Shaping a minibinder against DELTA-sagatoxin-Srs1a

The site on DELTA-sagatoxin-Srs1a posed a mixed chemical problem. A leucine-rich helix offered a largely hydrophobic surface, while the neighbouring strands and loops presented prolines, exposed backbone and charged side chains. A three-helix binder of 66 residues had to accommodate both. All structures and binding effects described here were predicted by computation, and none was measured.

Target sequence: MEIVEALNFGADLLQTTLAVTGALNAFSPRRQCSVHITNLSDRYTLENPRTYSCRGSCVDPLPPRILPSSSGGAVFAKTPRTGRGFSGIATYDLLDGSTGEASEQMAVMFKVPYDLNFKANAYAVGVFDVNKKINKYFYENMTRNTEASVTKGRAKGPSLIHECQSVTIRATMSDCAAPVIKVHVSDN

Starting binder sequence: DEQIKKLYYIYLQYIDKYGDSPEAIKTTKELYKIVLELSKNDDVKDDKYLWELRNLIEQYLDEKEQ

The two are predicted to dock like this:
């Protein structure tokens, strides 16, 4: 009852401003990147997801948590009517089951170029301090960064293997207009 | 569930169109209060669209307060 009233007030607030557009589906499903994450860690729960998108948006969000031996995913879609590629980041905190705390987060970044004839899809995985904010600055650092906390590659290249003291992250990415990134997280 | 998903997509469209306006900051702060209250409710706190909506709002406000 009160939940429904709160949702209706939120929707009415936004829709009053949006009435001119009437746009129900502003995001094109043809240009998408899917991220599928399998948690093979016995020690860590993937929790507190965050995303960042550039020239796109997250249209199917990550679940709030991925338990050991479980999977979850997200879908990002390109903003329509741009002549540019799109990119995004998905992160999870690594909640340590033995301590009940998280000190690190994992990140998956992707870039889907506008013209695949010139550039291949690219992606990266890494592990960062849990307190780093996932914003424009973080995204720019992941794309240009040469730090050891990030392992980068192209979809046409070999799979990514990022090893750190807590986990190993393995990832692959398909090289097409609607790629799928498959990510495995395991204990070290 | 479906209502939270609709609210999420409405906010995505709103920010796409009005995100650079000063009115969007005020409107987003009002929505944030609603989302924080919903996040305390056991029936909906684990809804993935509510979770992402909250994170998107927090990210937006953080960027605009720089």

The first design combined Y11S, Q13E, Y18N and E52W. Binder Y11 had rested on target L14, while Q13, Y18 and E52 had hydrogen-bonded to target L24, T17 and T51, respectively. The mutations greatly weakened predicted binding, and the starting binder remained the current lead. No reliable pose emerged, so the damage could not be assigned, although removing two aromatic rings plausibly contributed.

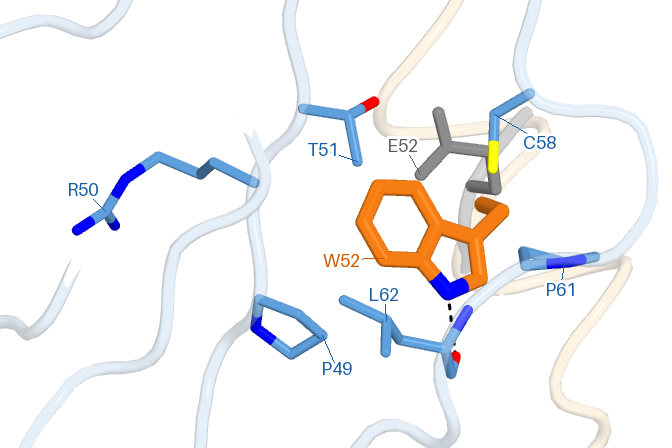
E52W near target T51 and P61, with the old side chain gray, the new one orange and target residues blue. The close-ups each come from a single predicted structure, whose polar contacts are dashed; a bond that most other predictions lack is treated as absent in the text.

Binding was next evaluated for Q3E, D46Y, K48R and E52A. Binder Q3 had touched target L7, D46 and K48 had formed salt bridges with target R65 and D60, and E52 had bonded to target T51. The combination hurt predicted binding. R48 kept its bridge, but the links to target R65 and T51 disappeared along with backbone hydrogen bonds elsewhere, suggesting a loss of polar anchoring.

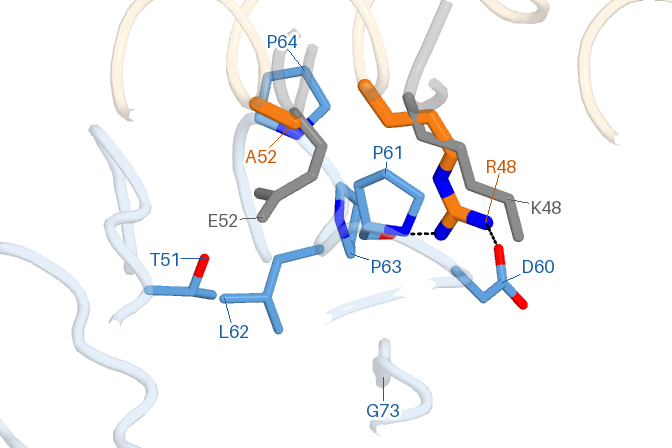
K48R and E52A beside target T51, D60 and P61.

Another design carried D16A, K17L, E30D and D46E. Binder D16 and K17 had made little or no contact, E30 had lain against target L13, and D46 had paired with target R65. Predicted binding held about steady, leaving the current lead in place. Both exchanged acids retained their partners, which probably explained the tolerance.

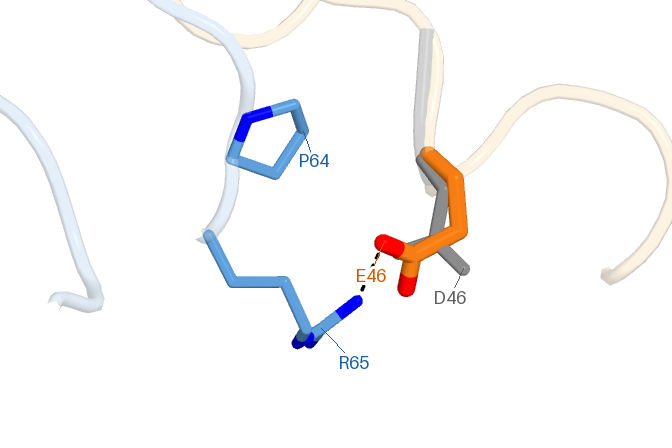
D46E beside target P64 and R65.

K17L, D46Y and K48R were then combined, altering an unengaged lysine and the partners of target R65 and D60. This variant was predicted to bind worse. L17 reached target T21 and R48 added contacts while retaining its bridge, but Y46 merely lay against target P64 and R65. The extra packing apparently could not replace the charge pair, though a cost from K48R remained possible.

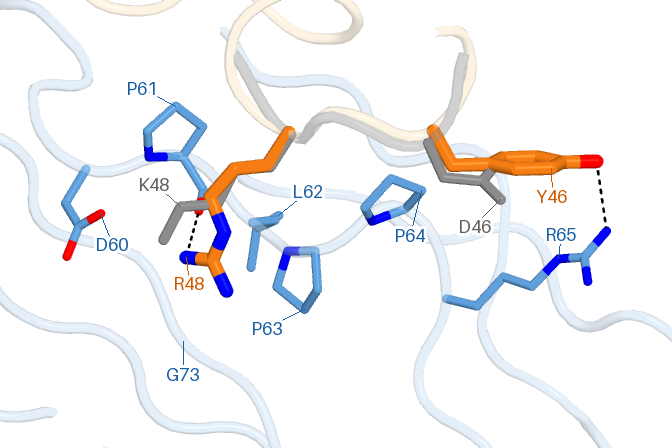
K48R and D46Y along the target stretch from D60 to R65.

Y9L, Q13G, K17M and L38F followed. Binder Y9 and Q13 had bonded to the target backbone at V59 and L24, K17 had been free, and L38 had covered target I3, A6 and L7. Modelled binding deteriorated. L9, G13 and M17 made no lasting contact, and F38 lost target L7. Reduced coverage was a likely cause, perhaps compounded by glycine's low helix propensity.

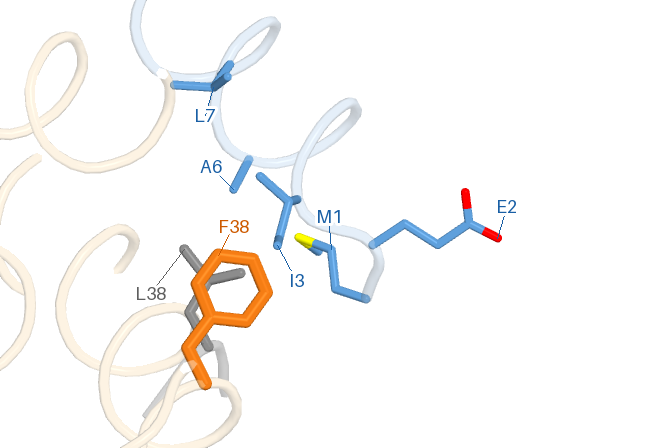
L38F near target I3, A6 and L7.

L12Y, I34Y and Y49L replaced side chains that had packed, respectively, against target F27 and S57, target A6, and target P61. Carrying them, the binder was expected to attach far less firmly. Its placement was too uncertain to show why, but the larger tyrosines may have crowded closely fitted surfaces.

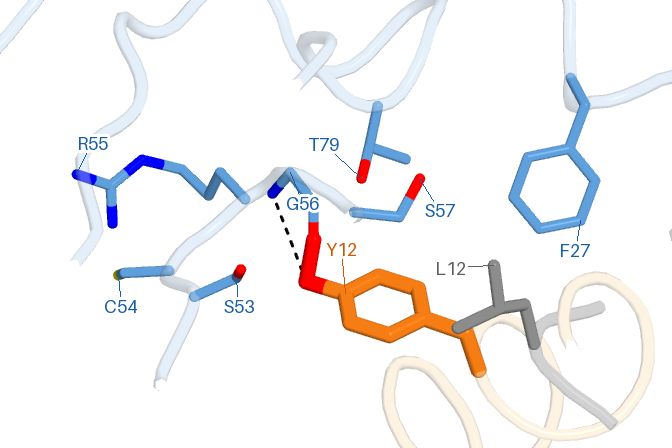
L12Y near target F27 and S57.

The starting binder next received Q3K and I10Q, where Q3 had touched target L7 and I10 had contacted target L14 and Q15. The pair improved predicted binding, and this design became the current lead. K3 stayed on target L7, Q10 only grazed the target helix, and some contacts elsewhere disappeared. These changes did not explain the gain.

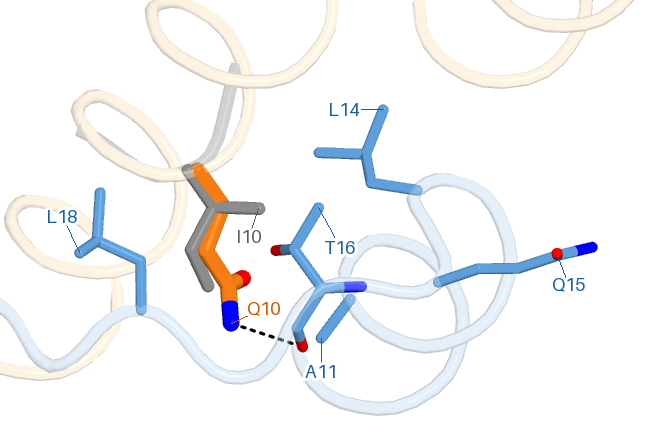
I10Q facing target A11, L14, Q15 and L18.

On that background, binding was evaluated for D1N, D16A and E52Q. Of the three acids, only E52 had been closely engaged, with target T51 and P61. The mutations helped predicted binding and were carried forward. Q52 preserved the hydrogen bond to target T51, while binder N55 shifted from target R50 and T51 to the backbone of target P49. Shedding negative charge while keeping a polar contact may have helped, but no single mutation was isolated.

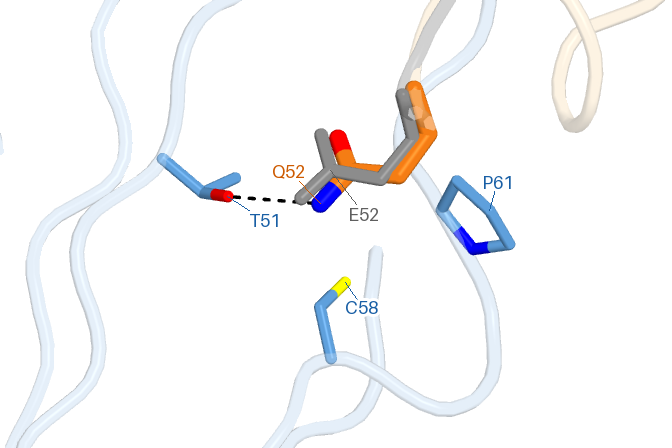
E52Q among target T51, C58 and P61.

K3E, Q52M and D62E altered the binder's contact with target L7, its hydrogen bond to target T51 and its salt bridge with target K133. Predicted binding worsened. E62 maintained the bridge, but E3 only brushed target L7, and M52 packed against target P49, T51 and P61 without the hydrogen bond. That loss or the charge reversal at binder position 3 could have been responsible.

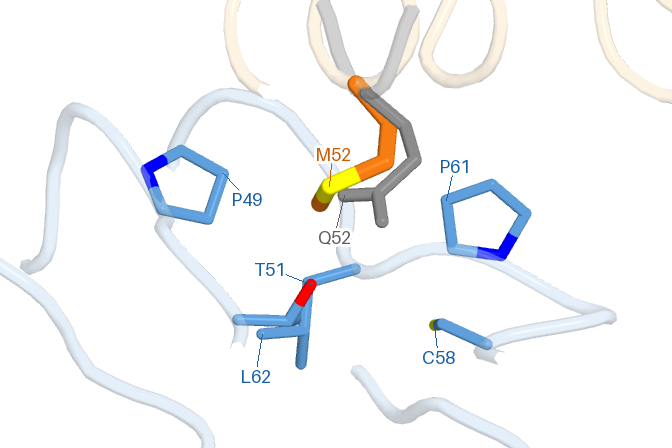
Q52M among target P49, T51 and P61.

In the next design, K3G and Q10M replaced residues resting on target L7 and L18. The variant was predicted to bind much like the current lead and was not retained. M10 spread across target A11, L14 and L18, whereas binder positions 3 and 4 lost their hold on target L7, so opposing effects may have cancelled.

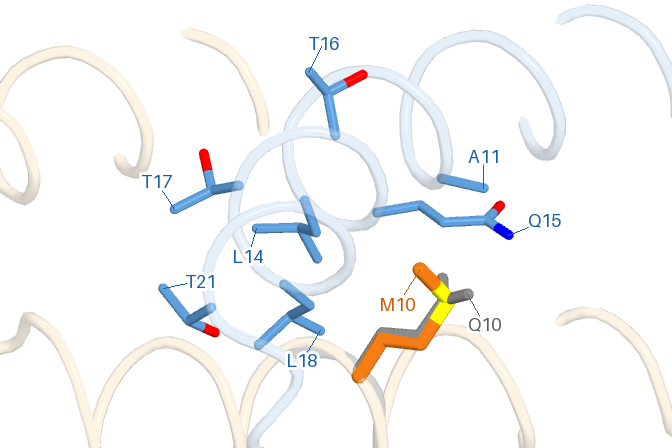
Q10M facing target A11, L14 and L18.

E30Y and N55I changed a residue lying on target L13 and another bonded to the backbone of target P49. Computed binding remained comparable, and the current lead stood. Y30 still contacted target L13 and I55 settled against target R50, perhaps offsetting the missing hydrogen bond.

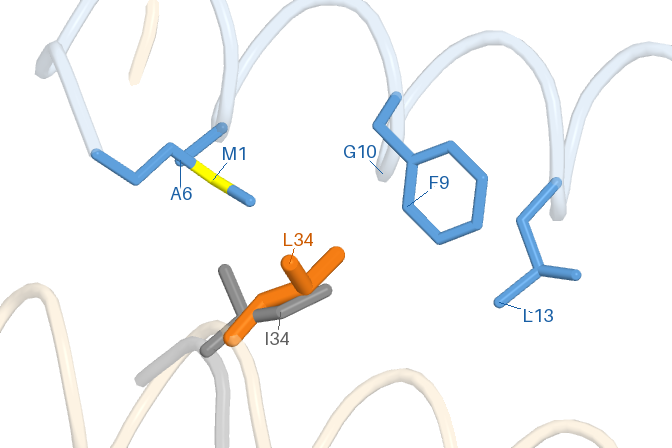
N55I beside target P49, R50 and T51.

Y8F, Y9L, I34L and Q59D came next. Binder Y8, Y9 and Q59 had all bonded to the target backbone, the tyrosines at C58 and V59 and the glutamine at T51 and I134, while I34 had touched target A6 and F9. With these mutations, the binder was predicted to attach much less firmly. L34 preserved its packing, but all those hydrogen bonds vanished, making their combined loss a plausible cause.

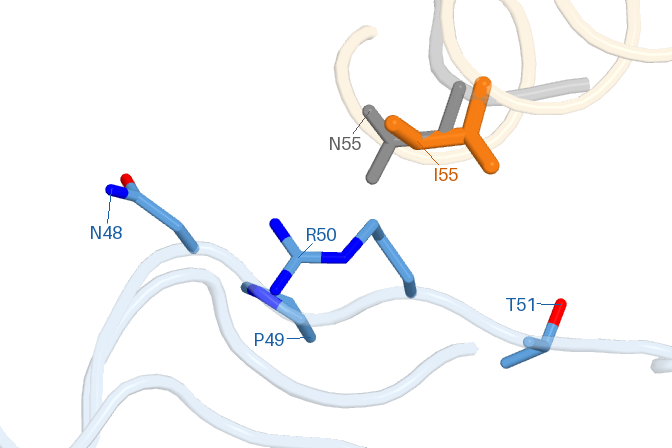
I34L near target A6 and F9.

A further design introduced Y9F, T28V, D43E and W51I. Binder Y9 had both packed against and bonded to target V59, T28 had been unengaged, D43 had grazed target I3, and W51 had covered target N48, P49 and P64. The set improved predicted binding and became the current lead. Binder F9 stayed on target V59 without the hydrogen bond, E43 packed against target I3, I51 retained target P49 and P64, and V28 remained free. The hydroxyl of Y9 thus appeared dispensable, although the source of the gain was unresolved.

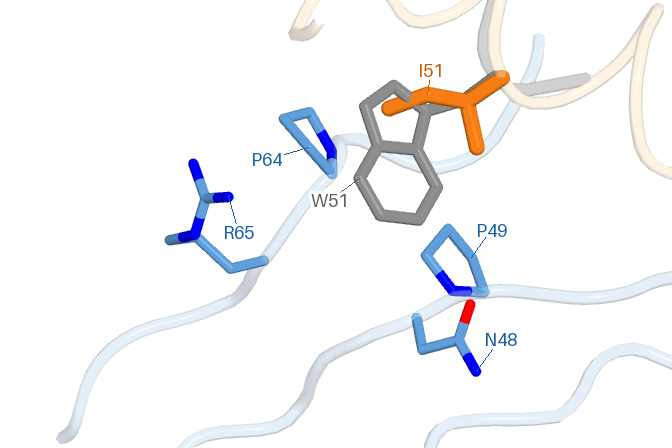
W51I near target N48, P49 and P64.

Binding was then evaluated for Y11F, Q13G and K48E. Binder Y11 had skimmed target L14, Q13 had touched target L24, and K48 had paired with target D60. The mutations severely hurt predicted binding, and no dependable pose was obtained. Repulsion between E48 and target D60 was a reasonable inference, as was loosening of the helix by glycine.

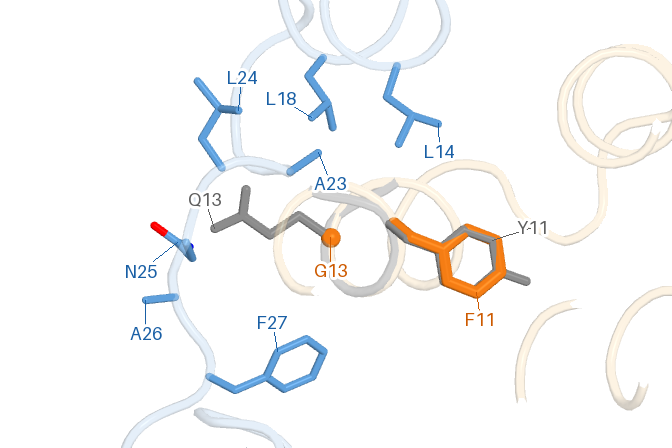
Q13G and Y11F, laid onto the earlier design's pose, near target L14, L18 and L24.

Q13K and I34V modified the contacts with target L24 and with target A6 and F9. Predicted binding was essentially steady, and neither mutation was adopted. V34 kept both partners, while K13 disengaged and binder F9 reached target L24. The contact made by Q13 therefore seemed replaceable, hinting that any earlier cost of glycine arose from backbone flexibility.

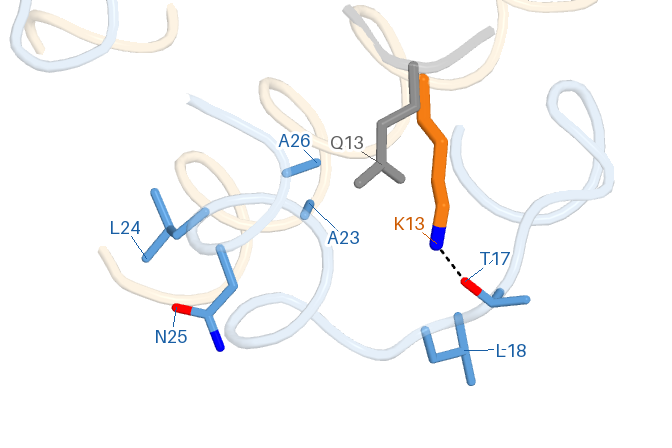
Q13K near target L18, A23 and L24.

K3S, K48Y and N55I replaced residues that had engaged target L7 and N8, target D60 and P61, and the backbone of target P49, respectively. This variant was predicted to bind far worse. S3 and I55 made only glancing contact, and Y48 lay along target P61 to P64 without a salt bridge. Because K3G and N55I had each appeared in tolerated designs, the lost bridge was the likeliest cause.

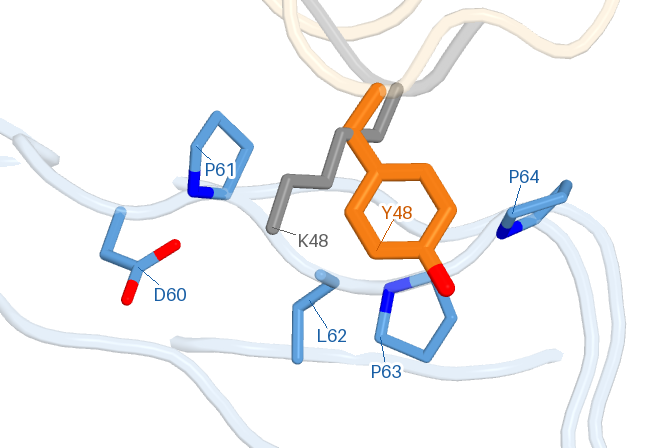
K48Y along the target stretch from D60 to P64.

The best design overall carried D1N, Q3K, Y9F, I10Q, D16A, T28V, D43E, W51I and E52Q, and its predicted binding was far better than that of the starting binder.

Final binder sequence: NEKIKKLYFQYLQYIAKYGDSPEAIKTVKELYKIVLELSKNDEVKDDKYLIQLRNLIEQYLDEKEQ

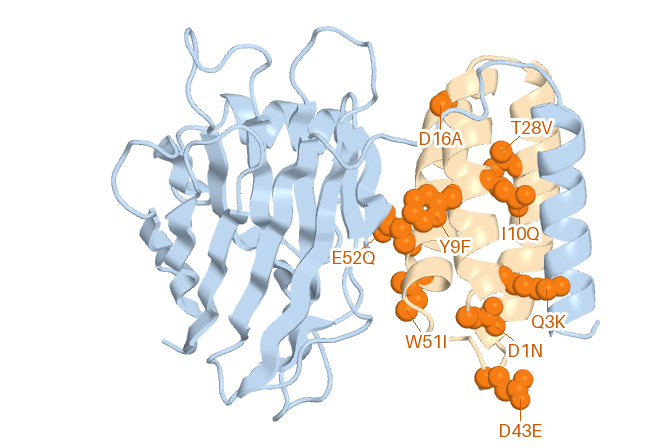
The final complex, with the target pale blue, the binder pale orange and side chains that differ from the start as orange spheres.

Taken together, the predictions favored a hydrophobic face against the target's helix, supplied by binder I4, L7, Y14, Y18, L31, I34 and L38, with valine also accommodated at position 34. Beside it, they favored an aromatic ring at binder position 9 against target V59, leucine at 12 against target F27, and Y49 and I51 against the target's prolines. The preferred charge pairs placed a binder acid at 46, lysine at 48 and an acid at 62 opposite target R65, D60 and K133. Binder Y8 and Q59 bonded to the target backbone, a neutral amide at 52 bonded to target T51, and K3 with Q10 was favored along the helix.

The predictions disfavored designs that exchanged the charges at binder positions 46 or 48 for tyrosine, reversed the charge at 48, or gave up the hydrogen bonds at 8, 52 and 59. The same held for designs with glycine at 13, leucine at 9, tyrosines at 12 and 34, or small polar residues at 11 and 18. Since every design changed several residues, each of these preferences remained an inference from combinations.